The target is a glutaredoxin-like protein from Sophophora, C5orf63 homolog isoform X2, of which the sequence used here may represent a single domain. The binder is a nanobody, numbered sequentially along its chain rather than by an antibody scheme.

Target sequence: MKLNILRYTELPPGHVLPILTLYTKEPCPLCDDLVAQLEDKFAGQFELKKVFIDKKENVRYLRLFRHDIPVLFFNGQFLCMHRLNEDALTERLAAFKNDMEASQMD

Starting nanobody: QVQLQESGGGLVQPGGSLRLSCAASGSILLILTTGWYRQTPGNQRELVATIYSDGGLEYADSLKGRFTISRENAENTVYLQMNSLKPEDTAIYYCKYLVITRSGELSSYWGQGTQVTVSS

This is the structural model for those sequences.
């Protein structure tokens, strides 16, 4: 069966992943540890966007976060800093899935 | 969820000094910047001075040397020491805090504004 040419509904749940924004630099052993934990325990549940605060175009973020990296945001909302908060991320991911499923229940 | 309390404005003669203060209270996890802006009628707010989380300072070029920004971290209070005041410094001065709240929101908060008037 062909799908509707005109779609009235939102994309299926799981098609859209939340964006995690990580403020980081090289080298940053704590940042590397956080990324490893994300990939170990949450693979496939997010898209990761790294912002390297030590790059010239990112000097604004260097002034904000240099003493607190890694700093992690979930869809633009602060999640944690210094180390991964797995419980907080689990909770945010569950809430994101629920919101996506509610949007599909029209 | 974050409140700012400004004080220290008023009327002063040219050449005089004033010290503005702005205390932040509420559900603050991290202060990213704090600073002062000023505004005259019909104009945009302009930067006066900013302190960054890492302690870095930024001043408007025209005010450097006369104004000094400082902070007291234990009380979440920022100060603006204004010396050698001129009539053109007459404006409403606003403190600004850029914070991450304990609920995870990244937001700017502004004080109510304090009038500084420099006239003979």
């Amino acid at each position: 069966m062909k799908l509707n040419i005109l779609r009235y509904t939102e994309l299926p749940p799981g098609h859209v992943l939340p964006i995690l924004t990580l403020y980081t630099k090289e080298p940053c052993p704590l940042c590397d540890d956080l990324v490893a934990q994300l990939e170990d325990k949450f693979a496939g549940q997010f898209e990761l966007k790294k912002v390297f605060i030590d790059k010239k175009e990112n000097v604004r973020y260097l002034r904000l976060f240099r003493h607190d990296i890694p700093v992690l945001f979930f869809n633009g909302q602060f999640l944690c800093m210094h180390r991964l908060n797995e419980d907080a991320l689990t909770e945010r991911l569950a809430a994101f899935k629920n919101d996506m499923e509610a949007s599909q229940m029209d | 969820q974050v409140q700012l309390q400004e004080s220290g404005g008023g009327l002063v003669q040219p050449g005089g000094s004033l010290r503005l203060s702005c205390a932040a209270s509420g559900s603050i996890l991290l202060i990213l910047t704090t600073g002062w802006y000023r505004q005259t009628p019909g104009n945009q707010r302009e930067l006066v001075a900013t302190i960054y989380s890492d302690g870095g300072l930024e001043y408007a070029d025209s005010l450097k040397g006369r104004f000094t920004i400082s902070r007291e971290n234990a009380e979440n209070t920022v100060y603006l020491q204004m010396n050698s005041l001129k009539p053109e410094d007459t404006a409403i001065y606003y403190c600004k805090y850029l914070v991450i709240t304990r609920s995870g929101e990244l937001s700017s908060y502004w004080g109510q504004g304090t009038q500084v008037t420099v006239s003979s």

The site on the target comprises helical residues L62 to F65, the adjoining loop residues R66, H67 and D68, strand residues F73, Q77, F78 and M81, and the loop residue G76. All structures, and the effect of every mutation, are computed rather than measured. Each variant is compared with the baseline, the best design up to that point.

## L to I at position 32

Mutating L to I at position 32, in CDR1, is predicted to weaken binding. The original leucine rests against target F65, whereas the variant cannot be placed with confidence. Isoleucine is equally hydrophobic but branches nearer the backbone, so shape probably matters here.

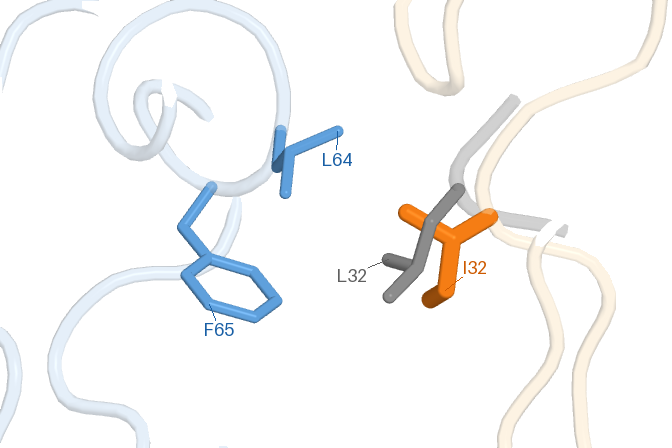
L to I at position 32 near target L64 and F65, with the old side chain gray, the new one orange and target residues blue. In every panel, a dashed line is a polar contact in that particular model; the text counts only contacts that most of the models share.

## L to R at position 106

With L to R at position 106, in CDR3, predicted affinity decreases sharply. The leucine lies against target F73, and no reliable binding pose emerges with arginine. A long, charged side chain is plausibly a poor substitute beside this aromatic ring.

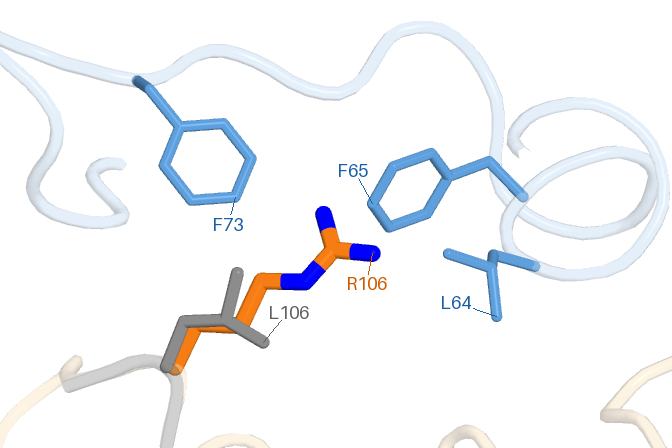
L to R at position 106, overlaid on the earlier pose, with target L64, F65 and F73.

## L to I at position 106

Changing L to I at position 106 leaves predicted affinity essentially unchanged, and the baseline stays. Isoleucine meets target F73 as leucine does. This position appears to tolerate either branching pattern, provided the side chain remains hydrophobic.

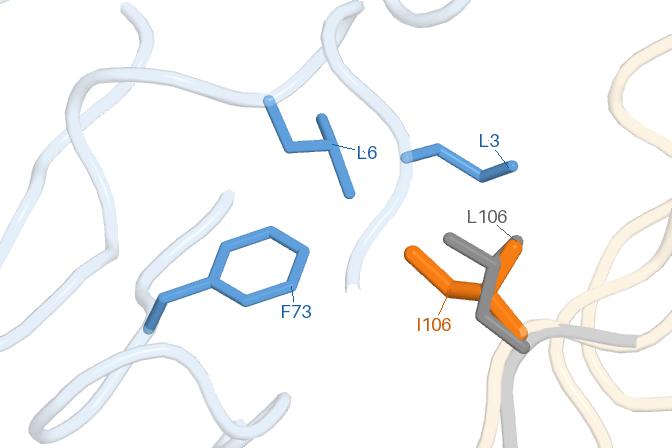
L to I at position 106, with the old binder overlaid on the new pose, beside target L3, L6 and F73.

## I to L at position 100

The variant with I to L at position 100, in CDR3, underperforms in silico. I100 sits against target F78, but with leucine the arrangement of the complex becomes uncertain. Since the residues are isomers, the preference presumably reflects geometry rather than size.

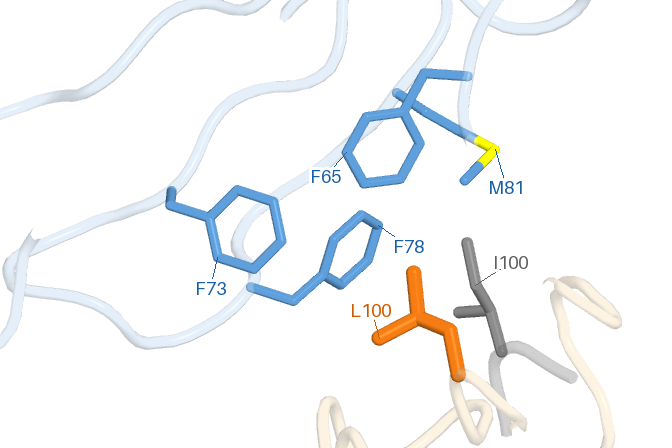
I to L at position 100, with target F65, F73, F78 and M81.

## Y to K at position 52

Replacing Y with K at position 52, in CDR2, is predicted to weaken binding greatly. The tyrosine lies against target R63, and the lysine variant has no dependable pose. An aromatic ring can pair favorably with arginine, whereas lysine would bring like charges together.

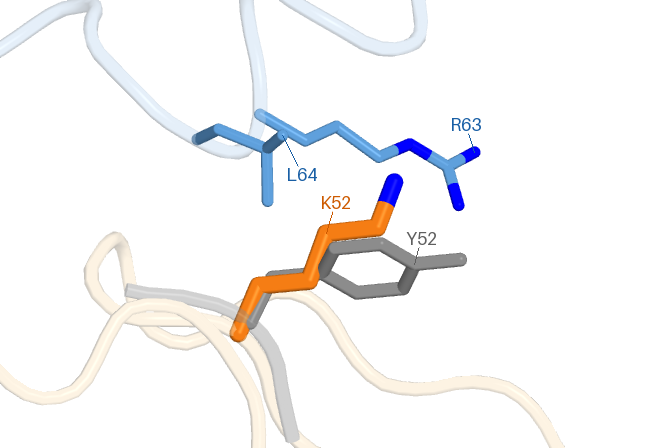
Y to K at position 52, overlaid on the earlier pose, with target R63 and L64.

## G to S at position 56

The variant carrying G to S at position 56, in CDR2, is predicted to bind more tightly and becomes the baseline. Glycine makes no consistent contact with the target, and serine only grazes target R63. So faint a contact hardly explains the gain, although serine may steady the loop.

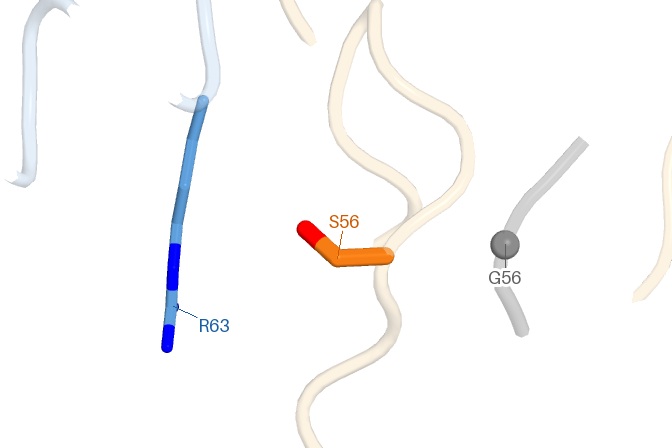
G to S at position 56, beside target R63.

## G to H at position 104

Predicted affinity decreases with G to H at position 104, in CDR3. In the current baseline, the glycine only brushes target Q77 and F78. Histidine presses against both, forms a backbone hydrogen bond with F78 and also hydrogen bonds to target R92. In CDR1, however, L29 loses target M81 and L30 loses target D68, suggesting that the added bulk is accommodated at a cost elsewhere.

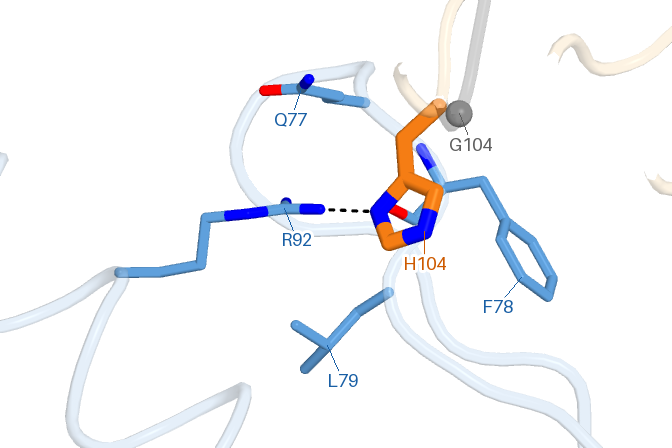
G to H at position 104, with target Q77, F78, L79 and R92.

## L to A at position 29

Shortening L to A at position 29, in CDR1, is predicted to weaken binding. Leucine covers target F78 and M81, while alanine scarcely reaches M81. The nanobody's L30 picks up contact with M81, but this apparently does not replace the lost hydrophobic packing.

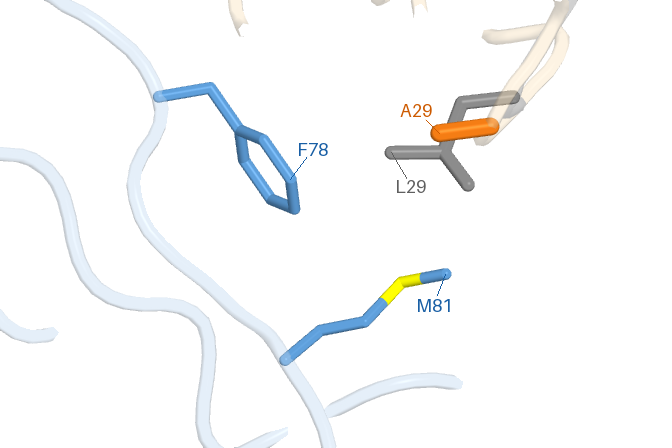
L to A at position 29, with target F78 and M81.

## D to Y at position 54 and S to H at position 103

A variant combining D to Y at position 54 with S to H at position 103 underperforms in silico. D54, in CDR2, lies against target R63 and R66, with a backbone hydrogen bond to the former and a salt bridge to the latter. Tyrosine hydrogen bonds to the R63 backbone and leans on target H67, but lacks the salt bridge. In CDR3, H103 turns a glancing contact with target Q77 into a hydrogen bond through the backbone.

The pose also shifts. The nanobody's L98 gains target L64, while its L29, L30 and S53 lose their interactions with target M81, D68 and the L64 backbone, respectively. This variant alone cannot separate the effects of the mutations.

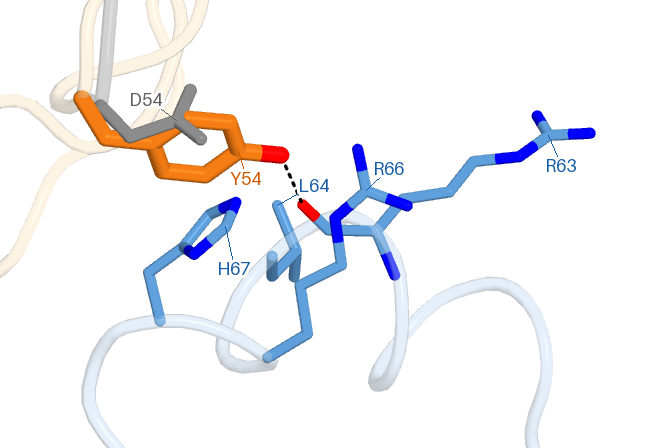
D to Y at position 54, with the old binder overlaid on the new pose, beside target R63, L64, R66 and H67.

## Y to H at position 52 and E to R at position 58

Together, Y to H at position 52 and E to R at position 58 produce a large decrease in predicted affinity. Both original residues engage target R63, the tyrosine by packing and the glutamate through a salt bridge, and the variant's placement is unresolved. A smaller ring and a reversed charge could each be responsible.

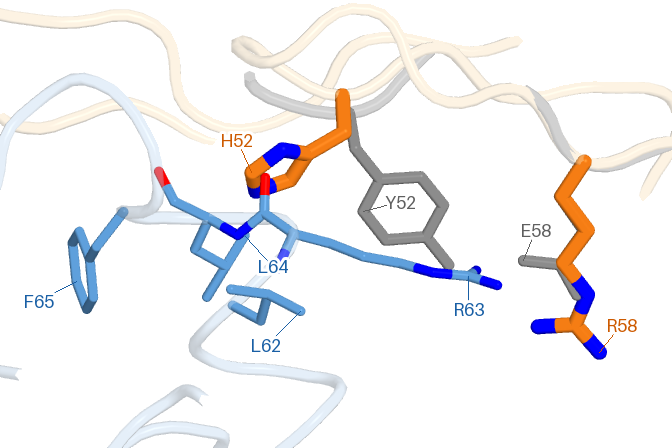
Y to H at position 52 and E to R at position 58, overlaid on the earlier pose, with target L62, R63, L64 and F65.

## L to F at position 29

With L to F at position 29, the nanobody is predicted to bind more weakly. Phenylalanine keeps the contact with target F78 but gives up M81, and the neighboring L30 loses target D68. Taken with the alanine variant, this suggests that a medium-sized aliphatic side chain fits best.

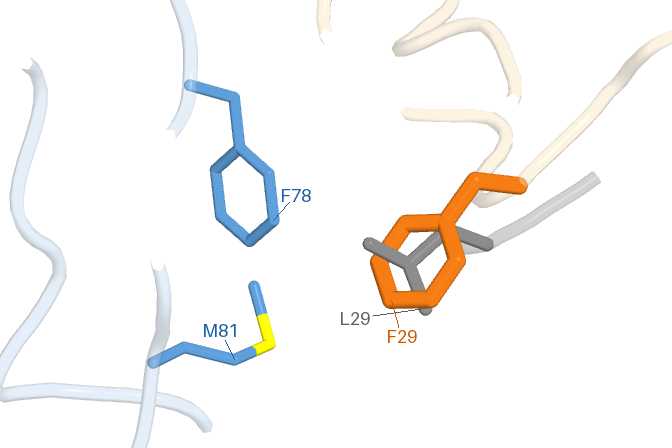
L to F at position 29, with target F78 and M81.

## S to G at position 56 and I to V at position 100

Pairing S to G at position 56 with I to V at position 100 is predicted to weaken binding substantially. In the baseline, S56 skims target R63 and I100 rests on target F78, but the variant yields no trustworthy pose. The reversion alone would restore the starting design, which has a defined interface, so the shorter valine probably contributes to the loss.

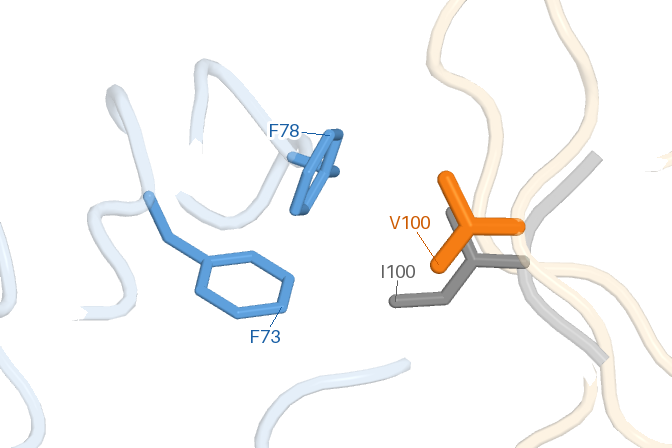
I to V at position 100, with target F73 and F78.

## D to S at position 54

Predicted affinity decreases steeply after mutating D to S at position 54. The aspartate engages target R63 and forms the salt bridge with R66, whereas the serine variant cannot be positioned reliably. Small and neutral, serine offers neither a complementary charge nor much surface for packing.

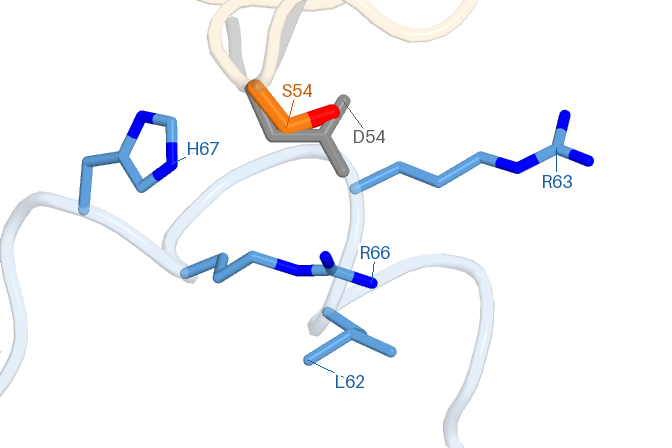
D to S at position 54, overlaid on the earlier pose, with target L62, R63, R66 and H67.

## I to L at position 100, with S56 present

Introduced into the baseline containing S56, I to L at position 100 again underperforms in silico. This time a pose is resolved, and leucine contacts target F78 just as isoleucine does. The contacts do not explain the difference, but the result recurs across backgrounds.

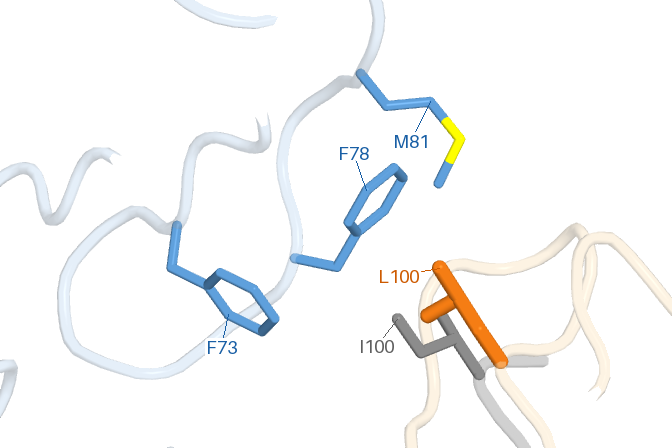
I to L at position 100, with target F73, F78 and M81.

## D to Y at position 54 alone

On its own, D to Y at position 54 is predicted to weaken binding. Tyrosine again hydrogen bonds to the backbone of target R63 and meets H67, giving up the salt bridge to R66. The same contacts change at nanobody L29, L30, S53 and L98 as in the earlier double mutant, so those changes do not require H103. Tyrosine and serine both lack the negative charge, pointing to its importance, while the ring's added packing may explain the milder penalty.

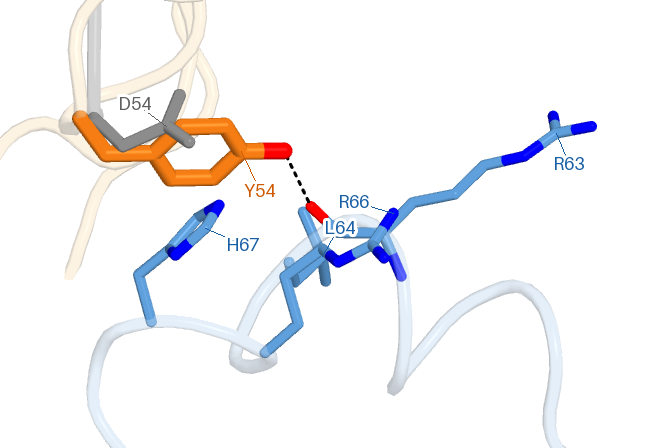
D to Y at position 54, with the old binder overlaid on the new pose, near target R63, L64, R66 and H67.

## S to R at position 53

The mutation S to R at position 53, in CDR2, is predicted to strengthen binding and joins S56 in the baseline. Serine rests on target L64 and hydrogen bonds to the backbones of R63 and L64. Arginine gives up these bonds but keeps the packing and forms a salt bridge with target D68, a likely source of the gain. CDR1 also adjusts, as L30 leaves target D68 for F78 and M81, while L29 releases M81.

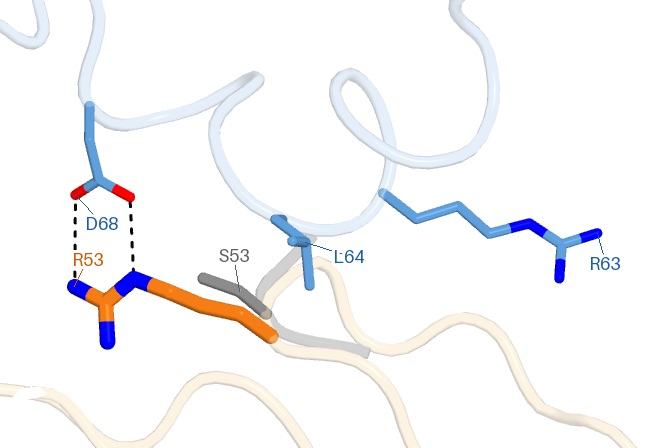
S to R at position 53, with target R63, L64 and D68.

## S to N at position 56

Changing S to N at position 56 decreases predicted affinity. Serine lightly touches target R63, and asparagine adds only a similarly faint contact with R66. The contacts offer little explanation, but serine is favored over both a smaller and a larger residue.

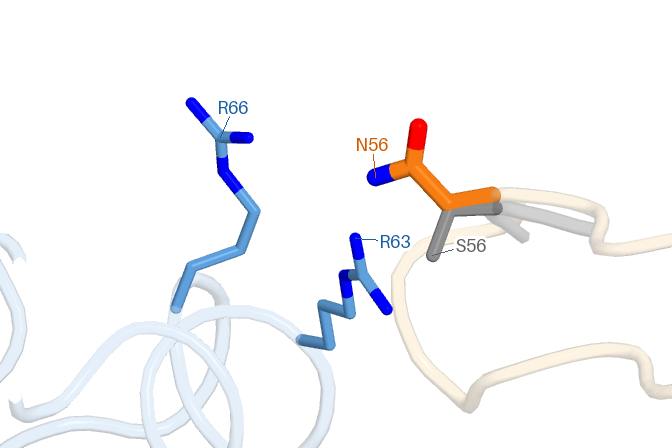
S to N at position 56, with target R63 and R66.

## E to Y at position 105 and L to I at position 106

The variant with E to Y at position 105 and L to I at position 106 outperforms the baseline in silico, and both mutations are retained. E105 has no persistent target contact, whereas tyrosine lies across target G76 and Q77. L106, which in this baseline only grazes target I5, gives way to an isoleucine seated against target F73. The earlier neutral result for isoleucine hints that tyrosine matters more, but the background differs and tyrosine is never tested alone.

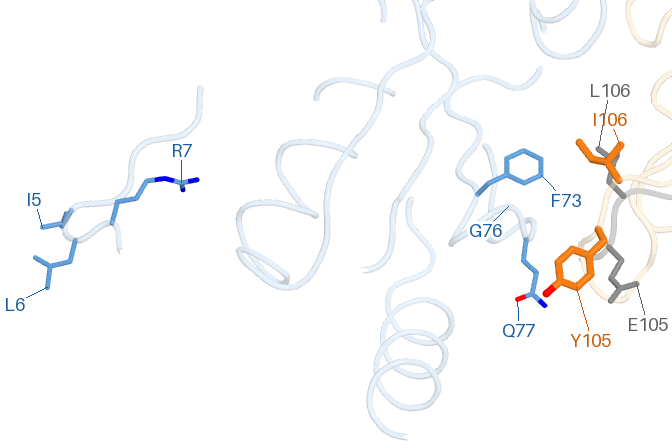
E to Y at position 105 and L to I at position 106, with target I5, L6, R7, F73, G76 and Q77.

## The resulting interface

The best design carries R53, S56, Y105 and I106. It is predicted to bind much more tightly than the starting nanobody, and its interface is modelled with confidence.

Final nanobody: QVQLQESGGGLVQPGGSLRLSCAASGSILLILTTGWYRQTPGNQRELVATIYRDGSLEYADSLKGRFTISRENAENTVYLQMNSLKPEDTAIYYCKYLVITRSGYISSYWGQGTQVTVSS

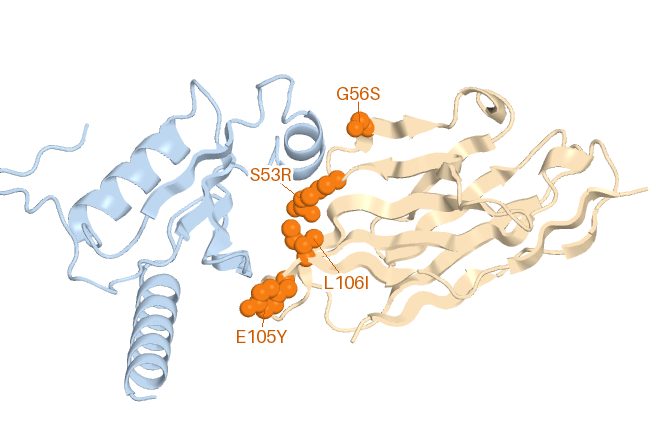
The final complex, with the target pale blue, the binder pale orange and side chains that differ from the start as orange spheres.

On the target's hydrophobic surface, the predictions favor aliphatic side chains of particular shapes. Nanobody L29 and L30 cover target F78, with L30 also reaching M81, while L32 meets target L64 and F65. Nanobody I100 spans target F73 and F78, and I106 also rests on F73. Alongside them, nanobody Y105 covers target G76 and Q77, and S103 and G104 make backbone-mediated hydrogen bonds with target Q77 and F78.

Around the target's charged residues, the predictions favor a complementary CDR2: aromatic Y52 against target R63, basic R53 toward target D68 and acidic D54 toward target R66, with a small serine at position 56. They disfavor positive charge at nanobody positions 52 and 106, loss of the acid at 54, histidine in place of G104, and even conservative changes of size or branching at 32 and 100. At position 29, both a smaller side chain and an aromatic one are best avoided.